Heavy and light chain edits of an antibody Fv against a PqqD family protein

The target was a PqqD family protein from Thermomonas sp., and the sequence used may be one domain of it. The binder was an antibody Fv, a heavy and a light variable domain. Residues are numbered sequentially along each chain as shown here, not by an antibody scheme.

Target sequence: MEHRRLRRSPDALATQVDGDIMMLVLSTGMYHSLSGVAARIWEVLETPSTLDEISARIAEEYGVSLEQCRMDTQAFLADLSRAGLVDDFA

Starting binder, heavy then light: VH: QVQLVQSGAEVKKPGASVKVSCKASGYFFLMYDSHWVRQAPGQGLEWMGRINTDSGNTKYAPRLQDRVTMTRDTSTSTVYMELSSLRSEDTAVYYCASGLLLSLYWGQGTTVTVSS VL: DVVMTQSPLSLPVTLGQPASISCKSSQSLLNSKGGNLLNWFQQRPGQSPRRLIYQISYRSPGVPDRFSGSGSGTDFTLKISRVEAEDVGVYYCLQDSRSSLLFGQGTRLEIK

Here is the predicted structure of the unmutated complex.
């Protein structure tokens, strides 16, 4: 994870609904919703990014500990991958 | 270690208000929305509402929207739920829960007893 | 009002045997474009609830693979392939409609 460059999956469609990001995974028909910091991480992933790149950006923007932010971002990115919302950038 | 630690048990009279706190630790507080869920004795779970910990925006259960207020303090990583105009039917265990996509963590629960 | 109905409400099961819990939603109009976002929760005696299944069929981290979820539309099922003593508790379905969360009334699983 930490050296892998991740991208938004082409199988995921996203749109804004009432200030949240609503997403649909086409192959599974599953919906997901992101808000707050989670939505911001999705925005950063408009450009394929590594865990370290995402964490540094988020920690700076929110003024929080980089170490804690990295751990939580890693857990969140793993969840996005399990949900089919992100995959490896080849 | 993700932890959600709630304030202690409360005994209140009808017509009073109660404010329950839920302190988060071991994770990035702003990453996850927070929920409040209650459980009356011998009853099932009832969702009360949600707060976005980053923006402070809330959505409340329609049955409770006139009486419930949820707030957060980002500097202490704490979420609050205040329920006003208490009735005996509000006697319950109140849980905070934090989670977003795939993860959900629960507090230990706070017993609120409303009796005259 | 929207109702999530579970059956059975009481489920005595012999250790090692399968168990099945049904959850039905009265609100067929929820999320007509993408189906229902259904979760299953377990509450062991004296403990806080925990999520077992999210989005109909996905197991939460740390949940044994003997738990599985299925369903679509308004009909959903939680299955336990082989019941163990630690599975005693109350099981709730939860439907996320974005405007509110709707819990079923619970199914009490007991070892007979």
């Amino acid at each position: 994870m930490e050296h892998r460059r991740l991208r938004r999956s082409p199988d995921a469609l996203a749109t804004q609904v009432d200030g949240d990001i609503m997403m649909l995974v086409l192959s599974t028909g599953m919906y997901h919703s992101l808000s707050g910091v989670a939505a911001r991480i999705w925005e950063v992933l408009e450009t394929p990014s590594t865990l370290d790149e995402i964490s540094a950006r988020i920690a700076e923007e929110y003024g929080v500990s980089l170490e804690q932010c990295r751990m939580d971002t890693q857990a969140f990115l793993a969840d996005l991958s399990r949900a089919g919302l992100v995959d490896d950038f080849a | 270690q993700v932890q959600l630690v709630q304030s202690g048990a409360e005994v209140k009279k009808p017509g009073a208000s109660v404010k329950v706190s839920c302190k988060a630790s071991g994770y990035f507080f702003l990453m996850y929305d927070s929920h409040w869920v209650r459980q009356a004795p011998g009853q099932g779970l009832e969702w009360m509402g949600r707060i976005n910990t980053d923006s402070g925006n809330t959505k409340y259960a329609p049955r409770l929207q006139d009486r419930v207020t949820m707030t957060r303090d980002t500097s202490t990583s704490t979420v609050y739920m205040e329920l006003s105009s208490l009735r005996s039917e509000d006697t319950a265990v109140y849980y905070c829960a934090s989670g977003l996509l795939l993860s959900l963590y629960w507090g230990q629960g706070t017993t609120v007893t409303v009796s005259s | 009002d929207v109702v999530m109905t579970q059956s059975p409400l009481s489920l005595p099961v012999t250790l090692g045997q399968p168990a099945s819990i049904s959850c039905k939603s009265s609100q067929s109009l929820l999320n007509s474009k993408g189906g229902n976002l259904l979760n299953w929760f377990q509450q062991r005696p004296g403990q806080s609830p925990r999520r077992l299944i999210y989005q109909i069929s996905y197991r939460s981290p740390g949940v044994p693979d003997r738990f599985s979820g299925s369903g679509s539309g308004t009909d959903f099922t939680l299955k336990i392939s082989r019941v163990e003593a630690e599975d005693v508790g109350v099981y709730y379905c939860l439907q996320d409609s974005r405007s509110s969360l709707l819990f079923g009334q619970g199914t009490r699983l007991e070892i007979k």

Everything said here about binding, structures and outcomes alike, was computed from structure predictions; nothing was measured.

The modelled site combined a strand face of the target (Leu13 to Leu24 and Gly29 to Leu34) with helices that supplied Val37, Ala38, Ile41, Tyr62, Phe76, Asp79 and Leu80. Much of it was greasy, with target Asp20, Asp72 and Asp79 adding negative charge. In the starting model, heavy Phe28 and Met31 lay against the helices, heavy Asn52 and Asp33 hydrogen-bonded to target Ser35, and heavy Leu100, Leu101 and Leu102 covered the region around Phe76, Leu80 and Arg82. Light Arg98 formed a salt bridge with target Asp20, and light Gln55 reached Met30 and His32. Each candidate below was compared with the baseline, meaning the best design up to that point.

1. The first candidate carried heavy Asn52Met, in CDR-H2. The asparagine hydrogen-bonded to target Ser35. Following heavy Asn52Met, the binder was predicted to bind the target about as strongly as before, so the starting design stayed the baseline. The methionine lay against Ser35 without the hydrogen bond, and light Asn36 gained one to the backbone of target Tyr31. That new bond may have offset the lost one.

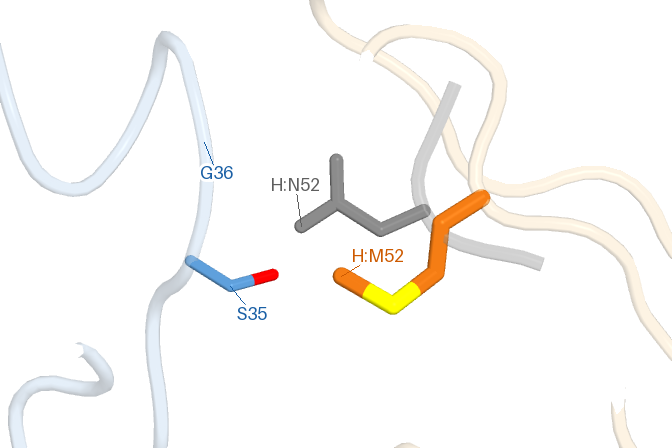
Heavy Asn52Met beside target Ser35 and Gly36, with the old side chain in gray, the new one in orange and the target's residues in blue. Only one of the repeated predictions is pictured each time, with dashes for its possible hydrogen bonds; only those that persist from model to model count as bonds in the text.

2. Next came heavy Phe28Tyr, in CDR-H1. The phenylalanine sat among target Val37, Ile58, Tyr62, Val64, Cys69 and Asp72, and its backbone hydrogen-bonded to Asp72. Binding-wise, the heavy Phe28Tyr variant was predicted to be impaired, and the baseline was kept. The model did not place the tyrosine reliably, so its contacts are unknown. A likely reason is that the added hydroxyl was poorly suited to such a greasy pocket.

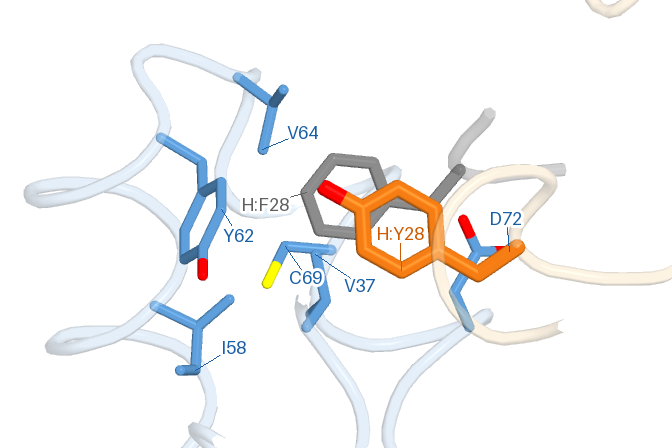
Heavy Phe28Tyr with target Val37, Ile58, Tyr62, Val64, Cys69 and Asp72.

3. The edit here was light Arg98Gln, in CDR-L3. The arginine formed a salt bridge with target Asp20 and lay against Met22. Had light Arg98Gln gone ahead, the running best would have been matched as a predicted binder of the target, not beaten, so the baseline was unchanged. The neutral glutamine lost the salt bridge and only grazed target Ser33, while light Leu37 moved against Met30. This apolar contact may have compensated for the lost charge pair.

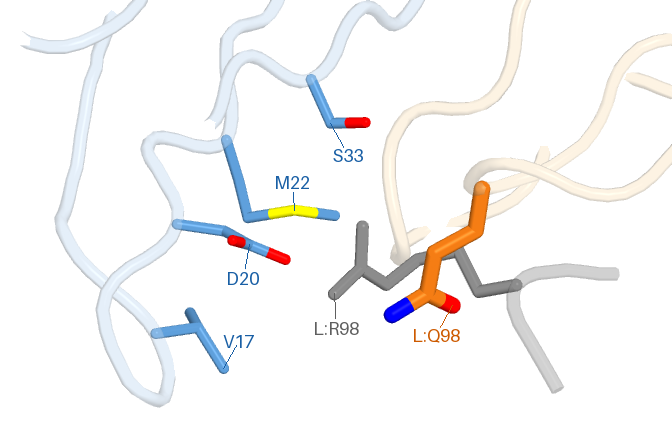
Light Arg98Gln with target Val17, Asp20, Met22 and Ser33.

4. This candidate had heavy Asp33Gly, in CDR-H1. The aspartate hydrogen-bonded to target Ser35. Following heavy Asp33Gly, the binder was predicted to bind the target much more weakly, and the baseline stood. The new model gave no dependable position for the glycine. Glycine has no side chain with which to replace the bond to Ser35, which probably accounts for at least part of the loss.

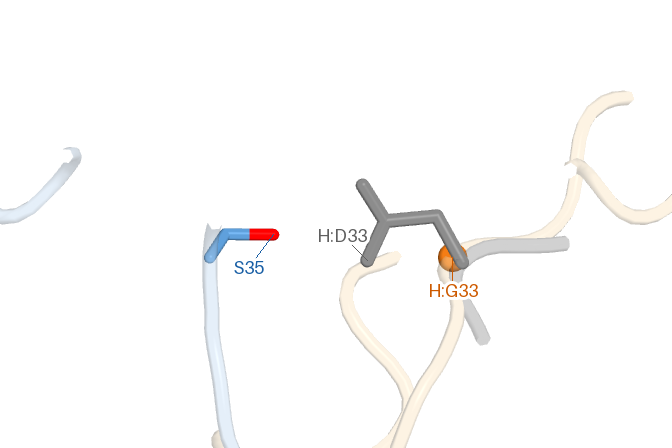
Heavy Asp33Gly beside target Ser35.

5. Light Tyr58Phe, in CDR-L2, was next. The tyrosine made no steady contact with the target. Binding-wise, the light Tyr58Phe variant was predicted to be essentially unchanged, and it was not carried forward. The binder shifted in the model. Light Phe58 and Tyr54 both came to rest on target Met30, heavy Met31 reached Ala38 and heavy Tyr32 reached Phe76. Against that, heavy Phe28 let go of Tyr62 and Val64, and heavy Gly26 lost its backbone hydrogen bond to Gln68. The gains and losses plausibly balanced.

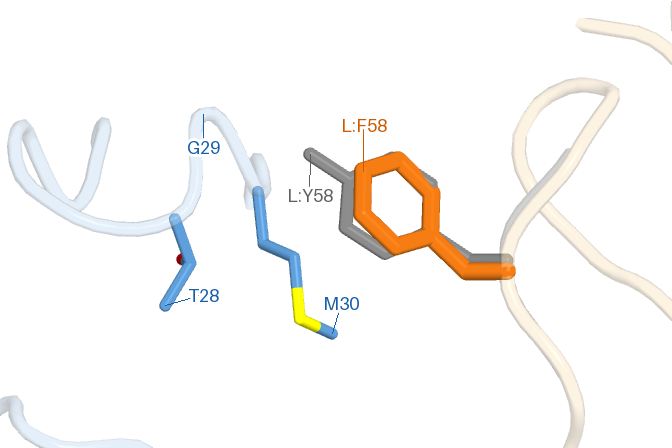
Light Tyr58Phe with target Thr28, Gly29 and Met30, the old binder laid onto the new pose.

6. The edit was heavy Asp54Arg, in CDR-H2. The aspartate rested on target Gly36. Had heavy Asp54Arg gone ahead, the running best would have remained by far the better predicted binder of the target, so the baseline held. The arginine had no trustworthy placement. It is much longer than aspartate and reverses its charge, and one or both changes probably disturbed the fit near Gly36.

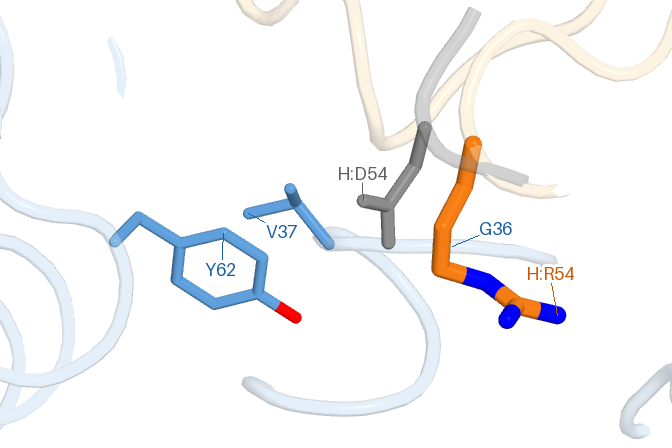
Heavy Asp54Arg with target Gly36, Val37 and Tyr62, the variant laid onto the earlier design's pose.

7. Heavy Gly26Thr came at the start of CDR-H1. The glycine's backbone hydrogen-bonded to target Gln68. Following heavy Gly26Thr, the binder was predicted to bind the target about as strongly as before, and the baseline was retained. The threonine had only marginal contact with Gln68 and Asp72. Heavy Phe28 lost Ile58, Tyr62 and Val64, while heavy Met31 gained Ala38 and heavy Leu102 gained Ala83. These new apolar contacts may have made up for those lost.

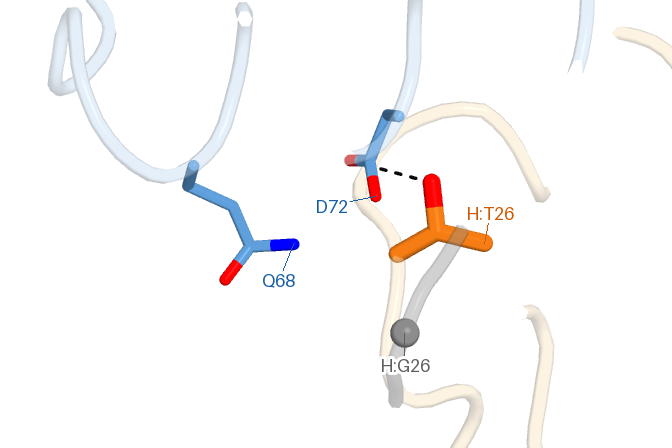
Heavy Gly26Thr with target Gln68 and Asp72, the old binder laid onto the new pose.

8. Three heavy-chain edits were made together: Tyr27Asp + Leu30Phe + Ser103Gly. Tyr27 had slight contact with target Gln68 and Asp72, Leu30 had slight contact with Val37 and Tyr62, and Ser103 in CDR-H3 hydrogen-bonded to Asp79. Binding-wise, the triple variant was predicted to be impaired, and the baseline stayed. None of the three new residues was placed reliably. An added negative charge near target Asp72 and the loss of the serine side chain are both plausible contributors, but the edits cannot be separated.

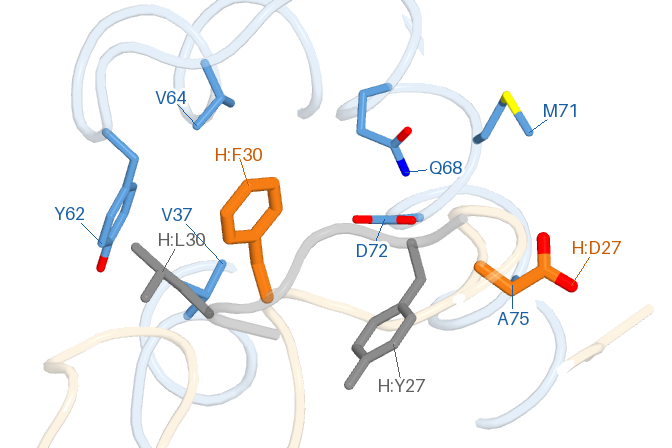
Heavy Leu30Phe and Tyr27Asp with target Val37, Tyr62, Val64, Gln68, Met71, Asp72 and Ala75.

9. This candidate combined heavy Met31Thr + heavy Asn52Arg + light Arg98Gly. Met31 touched target Val37, Ile41, Asp72 and Phe76, Asn52 hydrogen-bonded to Ser35, and light Arg98 paired with Asp20 and touched Met22. Had the three edits gone ahead, the running best would have been roughly matched as a predicted binder of the target, so it was not replaced. The binder shifted. Thr31 kept only Val37 and added Ala38, and light Gly98 touched nothing steadily. Heavy Arg52 formed a salt bridge with Asp20, so one arginine may have stood in for the other.

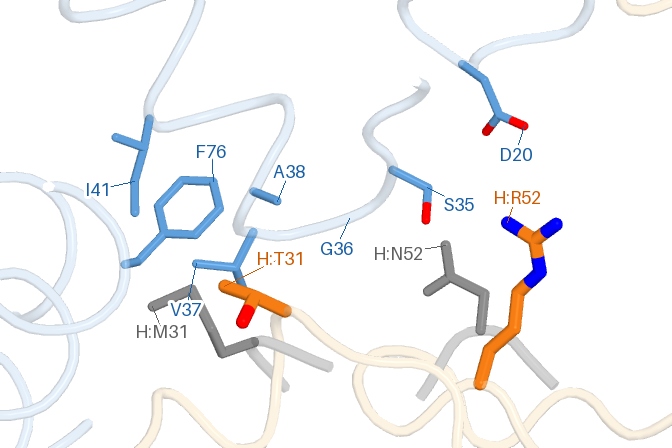
Heavy Met31Thr and Asn52Arg with target Asp20, Ser35, Gly36, Val37, Ala38, Ile41 and Phe76.

10. Here heavy Met31Leu was tested alone. The methionine lay against target Val37, Ile41, Asp72 and Phe76. Following heavy Met31Leu, the binder was predicted to bind the target more strongly, and this design became the new baseline. The leucine touched Val37, Ala38 and Asp72, giving up Ile41 and Phe76, and light Asn36 hydrogen-bonded to the backbone of target Tyr31. The contacts do not clearly explain the gain.

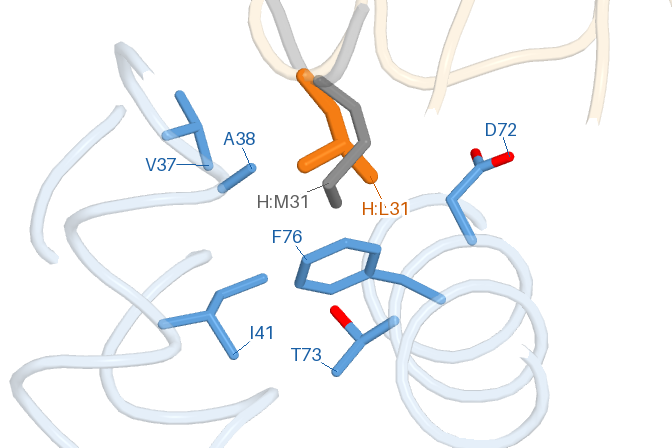
Heavy Met31Leu with target Val37, Ala38, Ile41, Asp72, Thr73 and Phe76.

11. With heavy Leu31 in place, light Arg98Gly was tried. In this baseline the arginine touched target Asp20 and Ser33 and kept its salt bridge with Asp20. Binding-wise, the light Arg98Gly variant was predicted to be about the same, and the baseline did not change. The glycine made no steady contact. Heavy Leu101 gained Phe76, while heavy Leu102 lost a backbone hydrogen bond to Asp79. As with glutamine earlier, the salt bridge seemed to add little to the prediction.

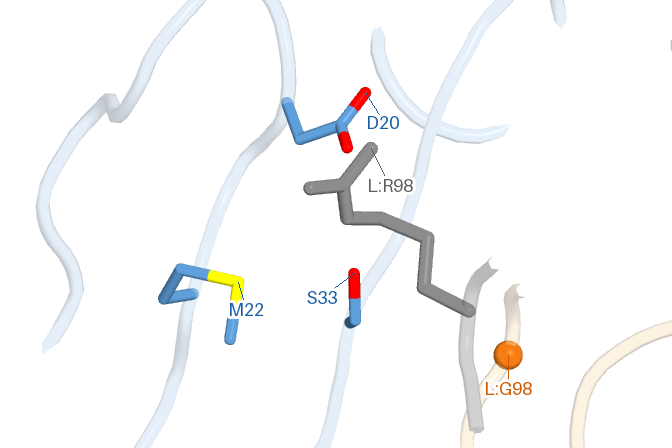
Light Arg98Gly with target Asp20, Met22 and Ser33.

12. Three edits came together: heavy Asn52Arg + light Lys33Phe + light Asn36Ala. Heavy Asn52 hydrogen-bonded to target Ser35. In CDR-L1, Lys33 lay on Met22, while Asn36 touched Met30 and hydrogen-bonded to the backbone of Tyr31. Had the three edits gone ahead, the running best would have been outperformed by a wide margin as a predicted binder of the target; they were carried forward as the new baseline. The pose shifted. Light Phe33 settled among Leu13, Thr15, Met22, Met23, Leu24 and Tyr31, heavy Arg52 paired with Asp20, and light Ala36 made no steady contact. The aromatic ring in a greasy patch and the new charge pair probably both helped, but this candidate cannot divide the credit.

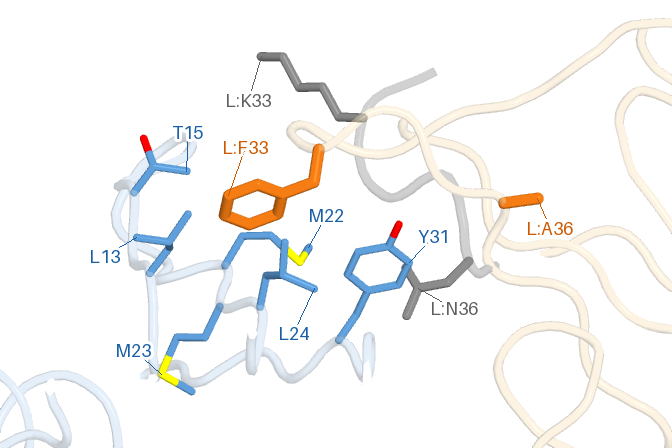
Light Lys33Phe and Asn36Ala with target Leu13, Thr15, Met22, Met23, Leu24 and Tyr31, the old binder laid onto the new pose.

13. Light Tyr54Ser, in the framework beside CDR-L2, followed. The tyrosine only brushed target Met30. Following light Tyr54Ser, the binder was predicted to bind the target about as strongly as before, and the baseline was kept. The serine had no steady contact, but heavy Arg52 added a hydrogen bond to Ser35 and heavy Leu102 reached Met30. With so little contact to lose at position 54, a small effect is unsurprising.

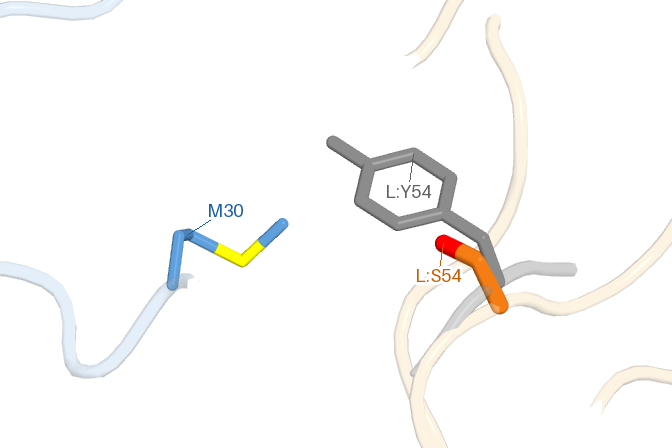
Light Tyr54Ser beside target Met30.

14. The edit was heavy Leu30Lys, in CDR-H1. The leucine lay against target Val37 and Tyr62. Binding-wise, the heavy Leu30Lys variant was predicted to be severely impaired, and the baseline stood. The lysine had only faint contact with Val37, Tyr62 and Val64. New contacts from heavy Asp54 to Val37 and light Phe33 to Ala14 did not rescue the prediction. A positive charge was probably a poor match for this mostly apolar surface.

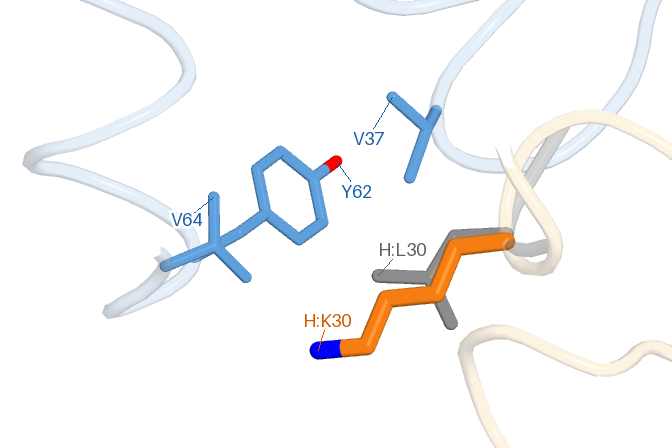
Heavy Leu30Lys with target Val37, Tyr62 and Val64.

15. Light Phe33Ile tested the CDR-L1 phenylalanine by itself. Phe33 touched target Leu13, Thr15, Met22, Met23, Leu24 and Tyr31. Had light Phe33Ile gone ahead, the running best would have remained by far the better predicted binder of the target, so Phe33 stayed. The isoleucine kept only Met22 and Tyr31. Heavy Phe28 gained Val64 and a backbone hydrogen bond to Asp72, while heavy Leu102 lost His32. Isoleucine is greasy too, so the smaller size and missing aromatic ring are the likelier causes.

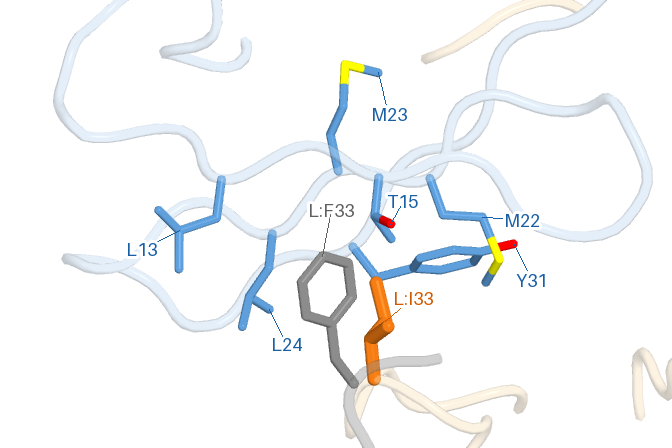
Light Phe33Ile with target Leu13, Thr15, Met22, Met23, Leu24 and Tyr31.

16. Heavy Leu31Met restored the original methionine in the newer background. The leucine now touched target Val37, Ala38 and Phe76. Following heavy Leu31Met, the binder was predicted to bind the target about as strongly as before, and leucine was kept in the baseline. The methionine touched the same three residues, which fits the similar outcome. The earlier advantage of leucine over methionine therefore seemed to depend on the rest of the design.

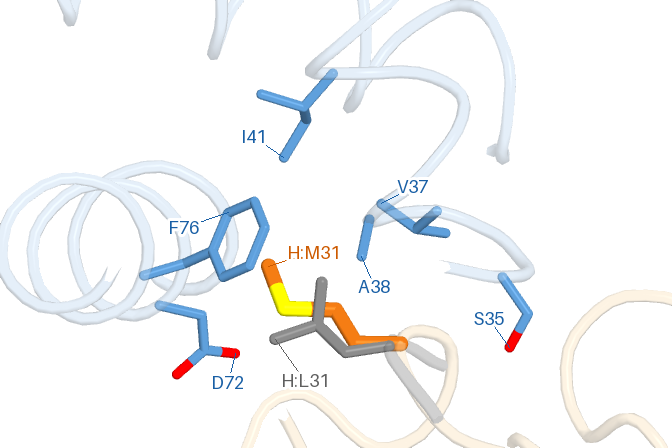
Heavy Leu31Met with target Ser35, Val37, Ala38, Ile41, Asp72 and Phe76.

17. Heavy Leu31Ala shortened the same side chain. Leucine's partners were again target Val37, Ala38 and Phe76. Binding-wise, the heavy Leu31Ala variant was predicted to be improved, and it became the new baseline. The alanine kept Ala38 and Phe76. Heavy Phe28 gained Ile41, Thr73 and Phe76 but left Ile58 and Cys69, and heavy Leu100 left Phe76. The smaller side chain may have made room for Phe28 to settle differently.

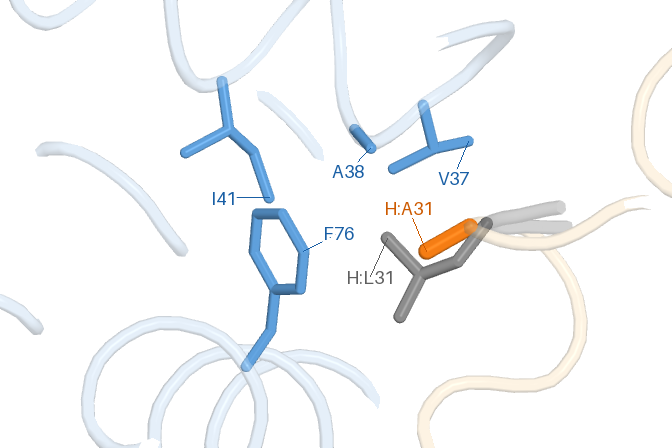
Heavy Leu31Ala with target Val37, Ala38, Ile41 and Phe76.

18. Three heavy-chain edits were combined: Tyr27Phe + Asp33Asn + Leu101Met. Tyr27 had slight contact with target Asp72, Asp33 hydrogen-bonded to Ser35, and Leu101 touched His32, Asp79, Leu80, Ala83 and Leu85. Had the three edits gone ahead, the running best would have remained the better predicted binder of the target, so it was kept. Phe27 reached Phe76, Asn33 made only weak contact with Asp20 and Ser35, and Met101 held His32, Leu34 and Leu80 with a backbone hydrogen bond to Ser33. Heavy Ala31 lost both its partners. The weakened Ser35 contact may have contributed, but the edits were not separated.

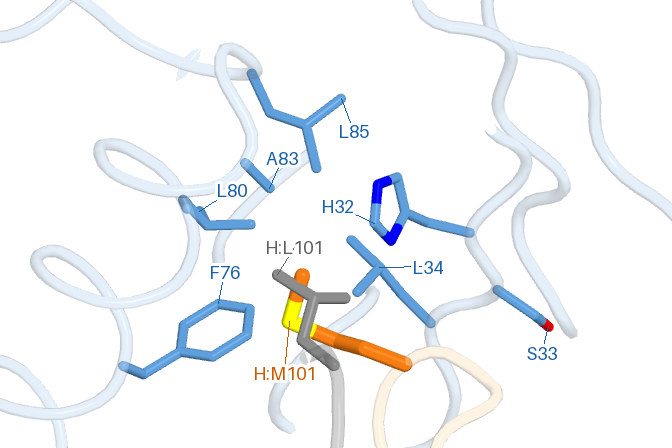
Heavy Leu101Met with target His32, Ser33, Leu34, Phe76, Leu80, Ala83 and Leu85.

The best design overall was the baseline from candidate 17, predicted to bind far more strongly than the start. It differed by heavy Met31Ala + heavy Asn52Arg + light Lys33Phe + light Asn36Ala.

Final binder, heavy then light: VH: QVQLVQSGAEVKKPGASVKVSCKASGYFFLAYDSHWVRQAPGQGLEWMGRIRTDSGNTKYAPRLQDRVTMTRDTSTSTVYMELSSLRSEDTAVYYCASGLLLSLYWGQGTTVTVSS VL: DVVMTQSPLSLPVTLGQPASISCKSSQSLLNSFGGALLNWFQQRPGQSPRRLIYQISYRSPGVPDRFSGSGSGTDFTLKISRVEAEDVGVYYCLQDSRSSLLFGQGTRLEIK

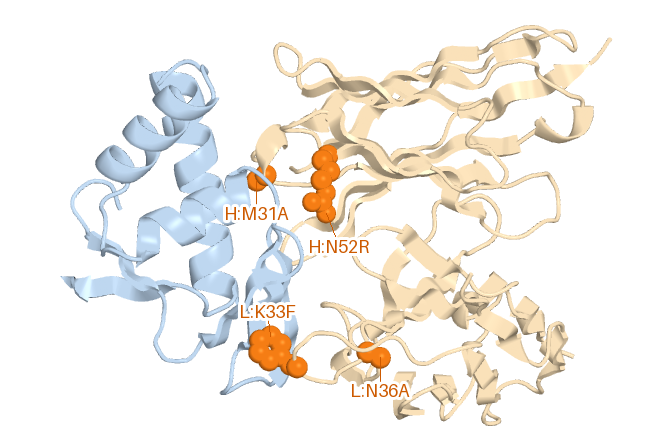
The whole final complex, with the target in pale blue, the binder in pale orange and the side chains that differ from the start as orange spheres.

What this target wanted from a binder, as far as the predictions go, was greasy side chains of the right size with a few well-placed charges. The clearest case was light position 33, where phenylalanine was strongly favored over isoleucine against target Leu13, Thr15, Met22, Met23, Leu24 and Tyr31. Lysine there was replaced only alongside other edits, so that comparison is less certain. In CDR-H1, the predictions favored phenylalanine over tyrosine at heavy 28 and leucine over lysine at heavy 30. At heavy 31 they favored alanine in the latest background, with leucine and methionine about equal there.

Among polar positions, heavy Asp33 was worth keeping for its hydrogen bond to target Ser35: glycine was strongly disfavored, and asparagine was tried only in a weaker combination. Heavy Asp54 was also favored, with arginine strongly disfavored. Heavy Arg52 offered a salt bridge to target Asp20, but it was never tested alone; methionine there merely equalled the original asparagine. Light 98 was tolerant, since glutamine and glycine each matched arginine, though neither was tested after heavy Arg52 arrived. Light 54, light 58 and heavy 26 also accepted the single edits tried.

The predictions therefore advise against placing a positive charge at heavy 30 or heavy 54, removing the side chain at heavy 33, or trimming the aromatic ring at light 33. Heavy 27, 101 and 103 were changed only in combinations, so their own preferences remain open.